Researcher: The target is an SRPBCC domain-containing protein from Mycenaceae.

Target sequence: MSAPRPVPKESDWPIYIPVSVVIKAPREKVWNMLMDFGSYPEWNPYIRGATVTDASKRPLPDNQIAVGHKLVVKAQMPPTMDNSVKPRVLAETVIHVAPGRQFVWGASESPRMFFGAQRWHVLTDVQGGTKYEIIAVLSGIGGSLAMRFMRQSLTDAMEGMAEGLKTRCEQS

Starting minibinder: EEMTAEDEALAKLAAEALRILRKRQKDNPDDDELEFAINFFELILDNIHRPFGGSSGARRLFREFFQ

Computed backbone of the complex, before any changes:
Amino acid sequence: MSAPRPVPKESDWPIYIPVSVVIKAPREKVWNMLMDFGSYPEWNPYIRGATVTDASKRPLPDNQIAVGHKLVVKAQMPPTMDNSVKPRVLAETVIHVAPGRQFVWGASESPRMFFGAQRWHVLTDVQGGTKYEIIAVLSGIGGSLAMRFMRQSLTDAMEGMAEGLKTRCEQS
Amino acid sequence: EEMTAEDEALAKLAAEALRILRKRQKDNPDDDELEFAINFFELILDNIHRPFGGSSGARRLFREFFQ
Repeated sequence: MSAPRPVPKESDWPIYIPVSVVIKAPREKVWNMLMDFGSYPEWNPYIRGATVTDASKRPLPDNQIAVGHKLVVKAQMPPTMDNSVKPRVLAETVIHVAPGRQFVWGASESPRMFFGAQRWHVLTDVQGGTKYEIIAVLSGIGGSLAMRFMRQSLTDAMEGMAEGLKTRCEQS
Repeated sequence: EEMTAEDEALAKLAAEALRILRKRQKDNPDDDELEFAINFFELILDNIHRPFGGSSGARRLFREFFQ
């Protein structure tokens, strides 16, 4: 079990895209829904499917996610709940898990990869519920190219996921 | 509007980065970071905007050169 890490700030990364919503539900409920990767197609217009695997890409149950595991996602940009957009499959590396608080996937910047990119999912107790933040941070040539060509698609996708999670969690 | 020369150059840069990454992956076939980077650059190229009002110019050029 890892302690929470400082959440990225705009000054920490050359590219910083924050999205947040307030969800009228307890933090534990929001966390459990976020970690229920099998249900993503029911509510998530951005990530249409997600599978936890070990480092060798063997499937694992959702509740065994840990640093070094992969999350194989079907990313749909622009976001939609129908089949009008063909998703792309990416094997995201889990780089941080603070249960109930933070879930981070991506890769640190490496010269041989031409970029770094992380996706932060952050839950905070607030008056009336839970603040959910989904934050994309990017660096390097790949980050700059992503901003030139897919900034709006990525922002729309992240907003779609945040609103989908909110709607799902607020259903009784 | 027509795709700018800068946009075209940047799209070619993305394609060249992808070519290099694929070459590196061939030398390191089990490297998950390279696999992720390749898929990420492919995602960037999938999302190239259409600068010509319904024209498929930039996307068509990419498909023809980098499929």

Modeller: All structures and changes in binding here are computed predictions, not lab measurements.

Researcher: Is predicted binding better after the binder mutations D31Y, D32E and F40W, or not?

Modeller: Not. It's worse. In the starting binder, D31 and D32 form salt bridges with the target's R112 and K70, while F40, on helix 2, nestles against the target's F115, L138, G142 and M150. Tryptophan may be too bulky there, but the variant cannot be placed reliably, and no single mutation can be blamed. The starting design remains the parent sequence.

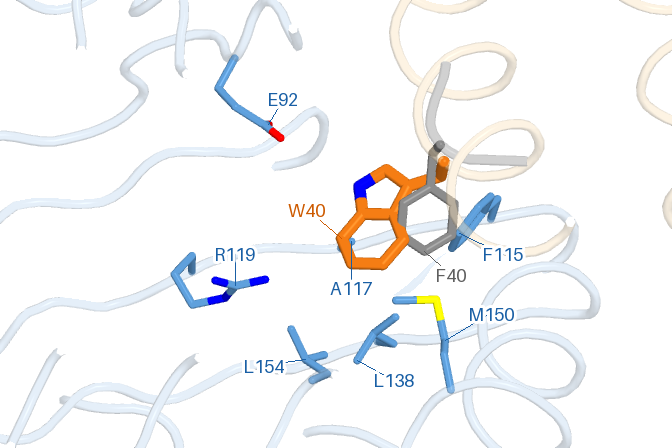
Binder mutation F40W near the target's F115, L138 and M150, with the old side chain gray, the new one orange and target residues blue. In every panel, a dashed line is a polar contact in that particular model; the text counts only contacts that most of the models share.

Researcher: So if I introduce D31S alone, does binding go down?

Modeller: Yes, it is predicted to drop, so D31 stays. Serine lacks the charge that pairs this loop residue with the target's R112. That suggests the salt bridge matters, though the new binding position is uncertain.

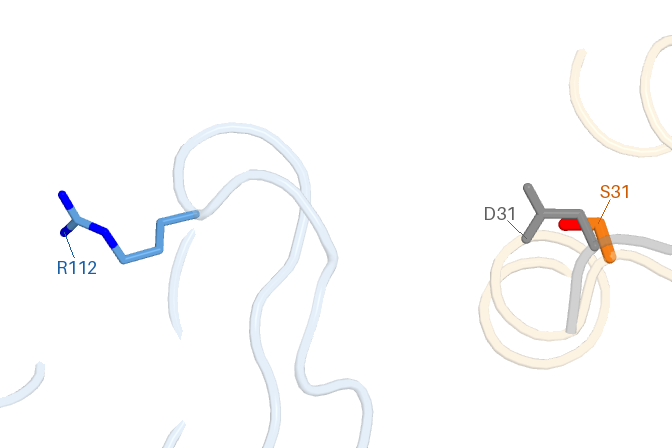
D31S beside the target's R112.

Researcher: Is the R24L, L43Q, N47I variant a gain or a loss?

Modeller: A large predicted loss, so we drop it. R24, on binder helix 1, hydrogen-bonds to the backbone of the target's R112, which leucine's side chain cannot do. On helix 2, L43 lies against the target's M77, R88 and M150, and N47 touches M150. Polar glutamine may suit those methionines poorly, but there is no dependable arrangement to check.

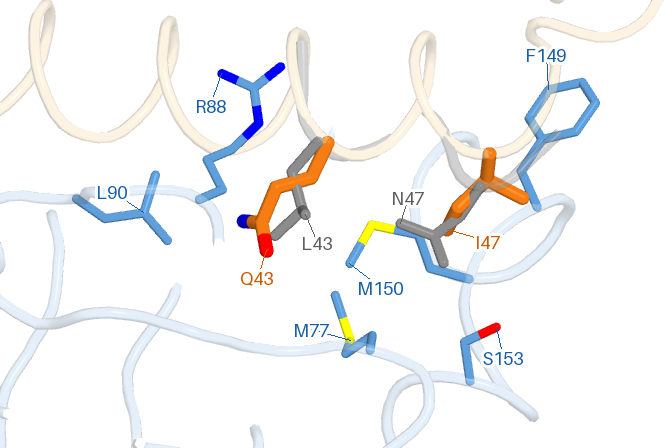
L43Q and N47I near the target's M77, R88 and M150.

Researcher: Is binding better after P51R, or not?

Modeller: Far better, in the prediction. The binder's P51, on helix 2, has no lasting contact with the target, whereas arginine hydrogen-bonds to the backbone of the target's R148 and F149. Its long side chain plausibly adds an anchor, and removing proline may also ease the helix. The binder's R50 now meets the target's P78, and its D32 pairs with the target's K57, although some packing by D32, F36 and A37 is lost. P51R enters the parent sequence.

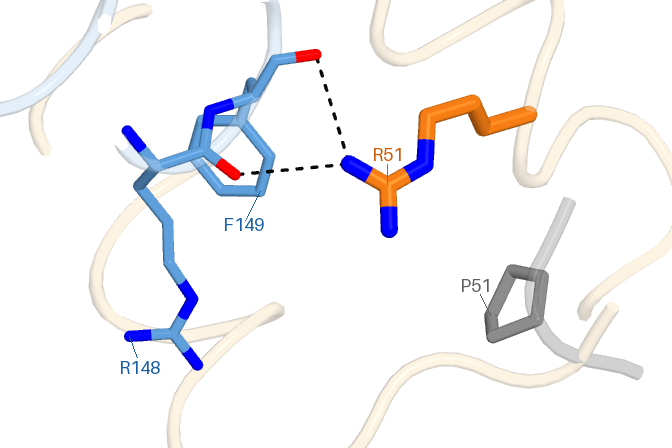
P51R beside the target's R148 and F149, with the old binder laid onto the new pose.

Researcher: If I introduce L21F and L43G, does binding go down?

Modeller: Yes, the prediction falls, and neither is kept. Glycine gives up L43's packing on the target's M77 and only grazes R88 and M150. On helix 1, F21 keeps the target's M113 but loses F114, as do the binder's A17 and I20. Either loss of hydrophobic contact could be responsible.

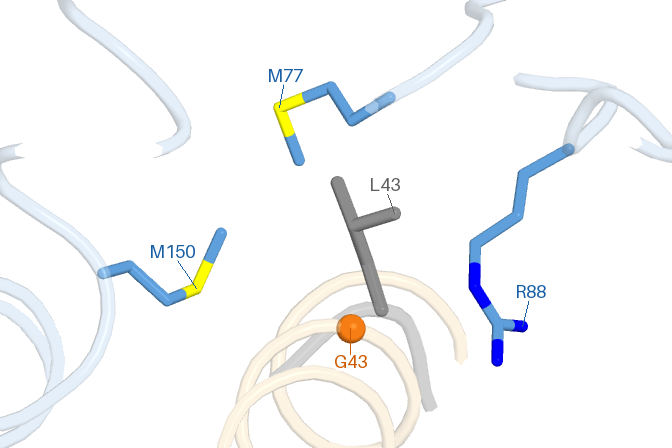
L43G facing the target's M77, R88 and M150.

Researcher: Is D46G a gain or a loss?

Modeller: A predicted loss, so D46 stays. This helix 2 aspartate forms a salt bridge with the target's R88, which glycine hardly reaches, and the binder's F40 also loses the target's M150. The missing charge is a likely cause, though glycine also tends to loosen helices.

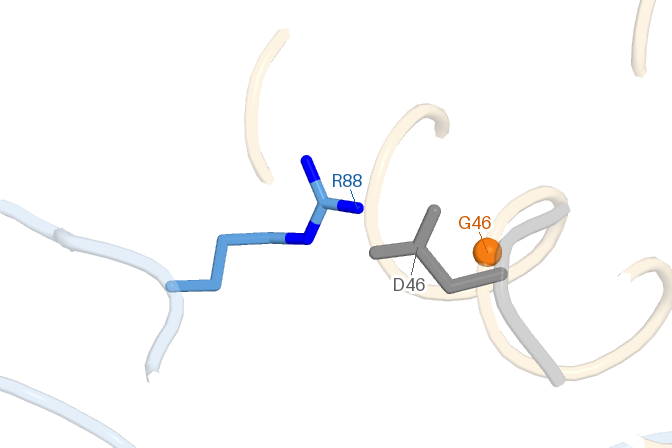
D46G beside the target's R88.

Researcher: Is binding better after T4D and I44F, or not?

Modeller: Not. It's predicted to be far worse, and the parent sequence stands. The binder's T4, in a loop, only brushes the target's R148, but its I44 fits against L145, A146, F149 and M150 on a target helix. I suspect a phenylalanine ring crowds that surface, though the mutations are not separated and the variant finds no convincing fit.

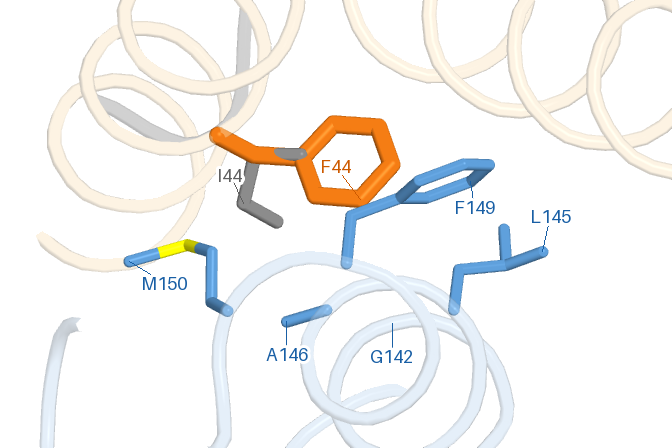
I44F against the target's L145, A146, F149 and M150.

Researcher: If I introduce E35D, does binding go down?

Modeller: No, it holds about steady in the prediction. Both acids form a salt bridge from binder helix 2 to the target's K57, so this flexible lysine seems to tolerate a shorter partner. With no clear gain, E35 stays.

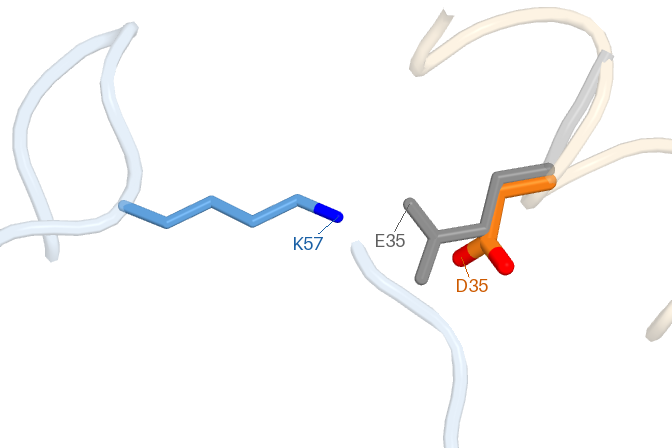
E35D beside the target's K57.

Researcher: Is the N39S, R50L variant a gain or a loss?

Modeller: A predicted gain, and both helix 2 mutations join the parent sequence. Like N39, serine hydrogen-bonds to the backbone of the target's V89 and touches L90. Leucine gives up R50's hydrogen bond to the backbone of the target's M77 and only skims M77 and P78. Binder D32 and F36 regain packing on the target's K70 and A107, but that also happens with E35D, so the contacts don't explain the improvement.

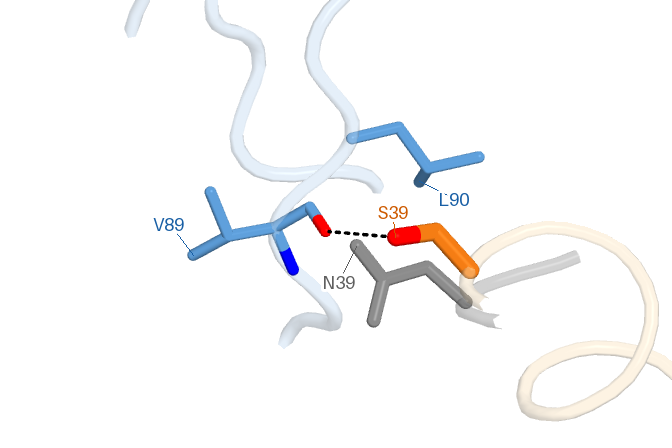
N39S beside the target's V89 and L90.

Researcher: Is binding better after L10K, A14Y and L21W, all on helix 1, or not?

Modeller: Not. The prediction is far worse, and all are discarded. L10 rests on the target's L145, R148 and F149, and lysine brings a positive charge close to R148, which probably repels it. The binder's E6 also loses its salt bridge to that arginine. Y14 adds packing and hydrogen bonds around the target's L145, where alanine scarcely reaches, but the binder's W21, A17 and I20 all lose the target's F114.

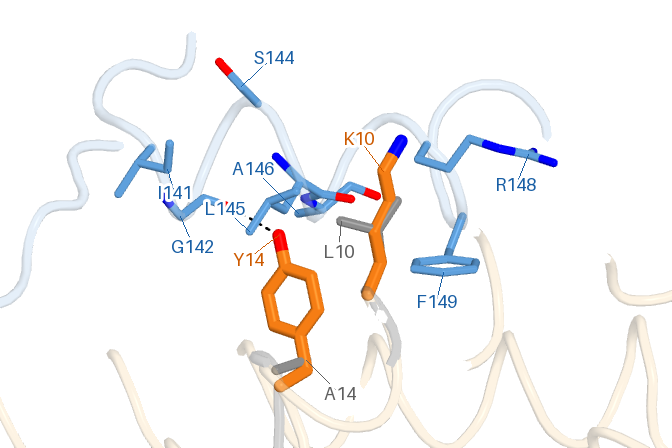
L10K and A14Y near the target's L145, A146, R148 and F149.

Researcher: If I introduce L13S, D32E and E42S, does binding go down?

Modeller: Yes, it is expected to drop, so none is kept. On helix 1, serine loses L13's hydrophobic contact with the target's I141. On helix 2, E32 keeps the salt bridge to the target's K70 but not to K57, and S42 still touches the target's R88 but cannot pair with its charge. Each loss could contribute.

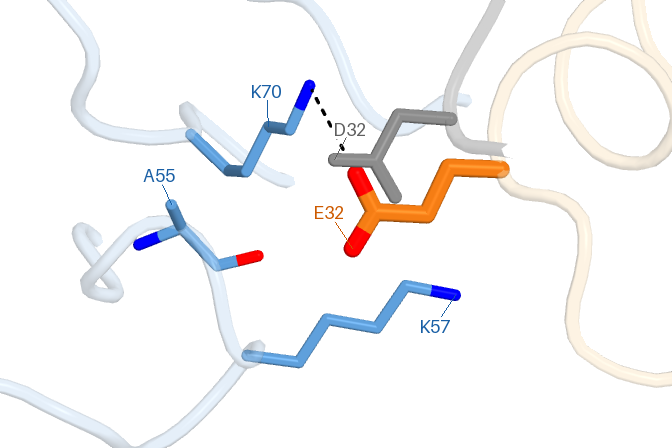
D32E near the target's K57 and K70.

Researcher: Is the E35I, F41D variant a gain or a loss?

Modeller: A large predicted loss, leaving the parent sequence unchanged. Isoleucine cannot keep E35's salt bridge to the target's K57. F41, on binder helix 2, lies against the target's F114, F115 and G142, a nonpolar patch ill suited to a charge, and aspartate holds no contact there. The binder's A17, I20 and L21 also lose contacts with the target's M113 or F114.

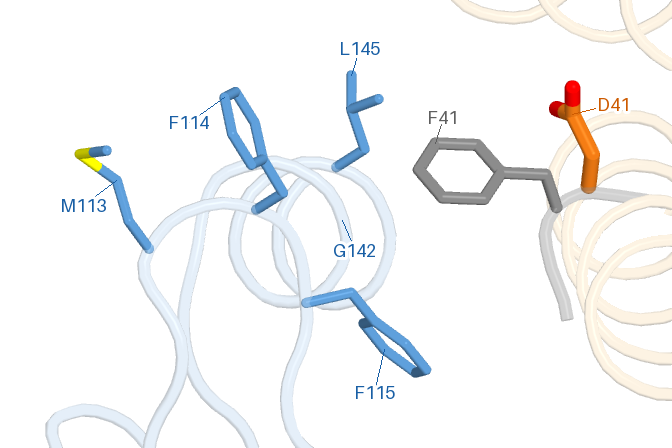
F41D facing the target's F114, F115 and G142.

Researcher: Is binding better after E33D and F41L, or not?

Modeller: Not. It's far worse in the prediction, so we discard both. The shorter D33, on helix 2, loses E33's salt bridge to the target's R112 and its packing on M113. L41 is hydrophobic, yet it leaves the target's F114 and F115 and merely grazes L145. The same helix 1 contacts vanish as in the previous round, hinting that F41's ring supports this patch, although neither round changes it alone.

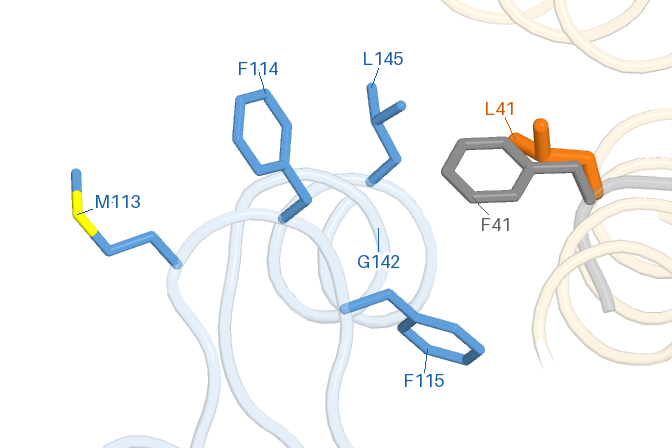
F41L near the target's F114, F115 and L145.

Researcher: If I introduce D7W, E35R and S39N, does binding go down?

Modeller: Yes, the prediction drops sharply, and the parent sequence stays. Tryptophan removes the acid linking binder helix 1 to the target's R148, arginine puts a like charge where E35 pairs with the target's K57, and S39N restores the starting residue. The charge changes are plausible culprits, but the variant's placement is too uncertain to tell.

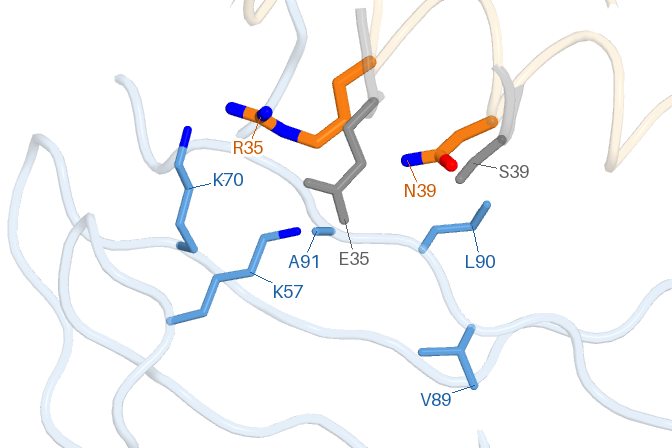
S39N and E35R near the target's K57, V89 and L90.

Researcher: Is the L10D, A14W, L21M variant a gain or a loss?

Modeller: A predicted loss, so it is set aside. D10 keeps leucine's neighbours and adds a salt bridge to the target's R148, while the binder's E6 loses its own. W14 leans on the target's L145, and M21 keeps M113 and F114. The contacts give no clear cause, though the new salt bridge may just replace the old one while putting a charge on a hydrophobic surface.

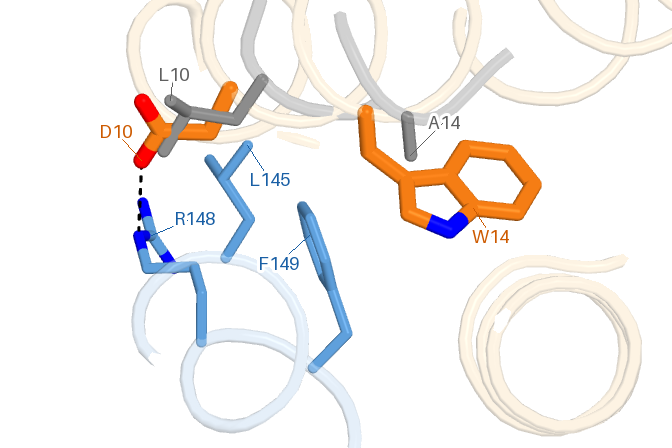
L10D and A14W near the target's L145, R148 and F149.

Researcher: Is binding better after F36T, A37F and S39Y, or not?

Modeller: Not. It's predicted to be far worse, and none carries forward. F36, on binder helix 2, spans the target's L90, E92, A107, M113 and F115, whereas threonine only brushes L90 and E92. F37 trades the target's M113 for F114 and F115. Y39 gains packing on the target's A75 and R88 but loses the hydrogen bond to V89. Helix 1 sheds contacts too, so the new rings apparently cannot make up for what is lost.

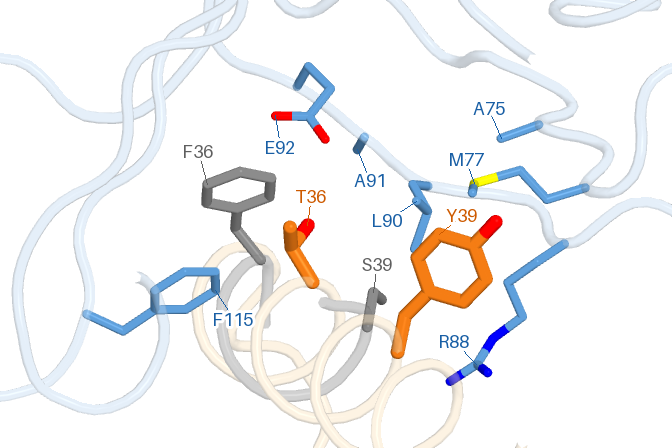
F36T and S39Y near the target's R88, L90, E92 and F115.

Researcher: If I introduce A17L, E33Y and N47H, does binding go down?

Modeller: No, it is predicted to go up, and all three are kept. L17 offers the target's F114 a larger hydrophobic partner than alanine. Y33 gives up the salt bridge to the target's R112, but lies against A107, R112 and F114 and hydrogen-bonds to the backbone of F115. H47 keeps asparagine's contact with the target's M150 and hydrogen bond to S153, and adds M77. The extra packing may outweigh contacts lost by the binder's I20, L21 and R24, but no one mutation can take the credit.

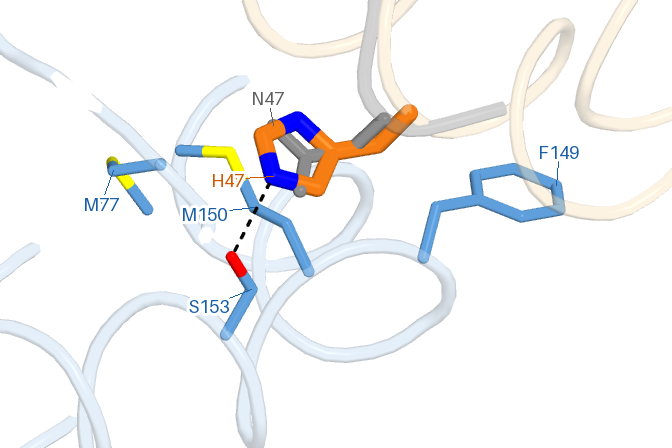
N47H near the target's M77, M150 and S153.

Researcher: Which design is best overall?

Modeller: This last one, carrying A17L, E33Y, N39S, N47H, R50L and P51R. Its interface is modelled confidently, and its predicted binding is far better than the starting design's.

Final sequence: EEMTAEDEALAKLAAELLRILRKRQKDNPDDDYLEFAISFFELILDHIHLRFGGSSGARRLFREFFQ

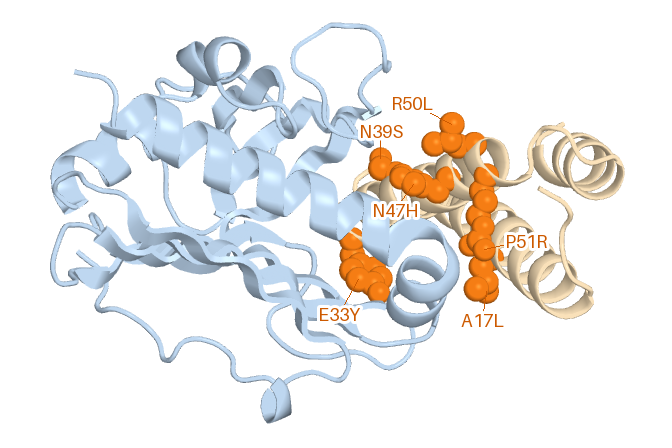
The final complex, with the target pale blue, the binder pale orange and side chains that differ from the start as orange spheres.

Researcher: What does this target want from a binder?

Modeller: The predictions favor a hydrophobic face on helix 2: aromatic F36, F40 and F41 around the target's L90, F114 and F115, and aliphatic L43 and I44 against its M77, M150 and nearby helix. From helix 1, binder L10 covers the target's L145 and F149, while L17 and L21 cover F114.

Around that face they favor acids opposite the target's basic residues: binder E6 and D7 for R148, D32 for K70, E35 or D35 for K57, and E42 and D46 for R88. Binder D31 also seems worth keeping. Y33 and H47, which combine packing with hydrogen bonding, and a small S39 belong to favored combinations. Arginine in place of proline at binder position 51 gives the clearest single gain, although its hydrogen bonds are not among the final design's steady contacts.

The predictions disfavor variants that shrink binder F36, F41 or L43, enlarge F40 or I44, put a charge at 10 or 41, or strip the acids facing the target's R88 and K57. Most of those changes come in combinations, so the individual lessons remain inferences.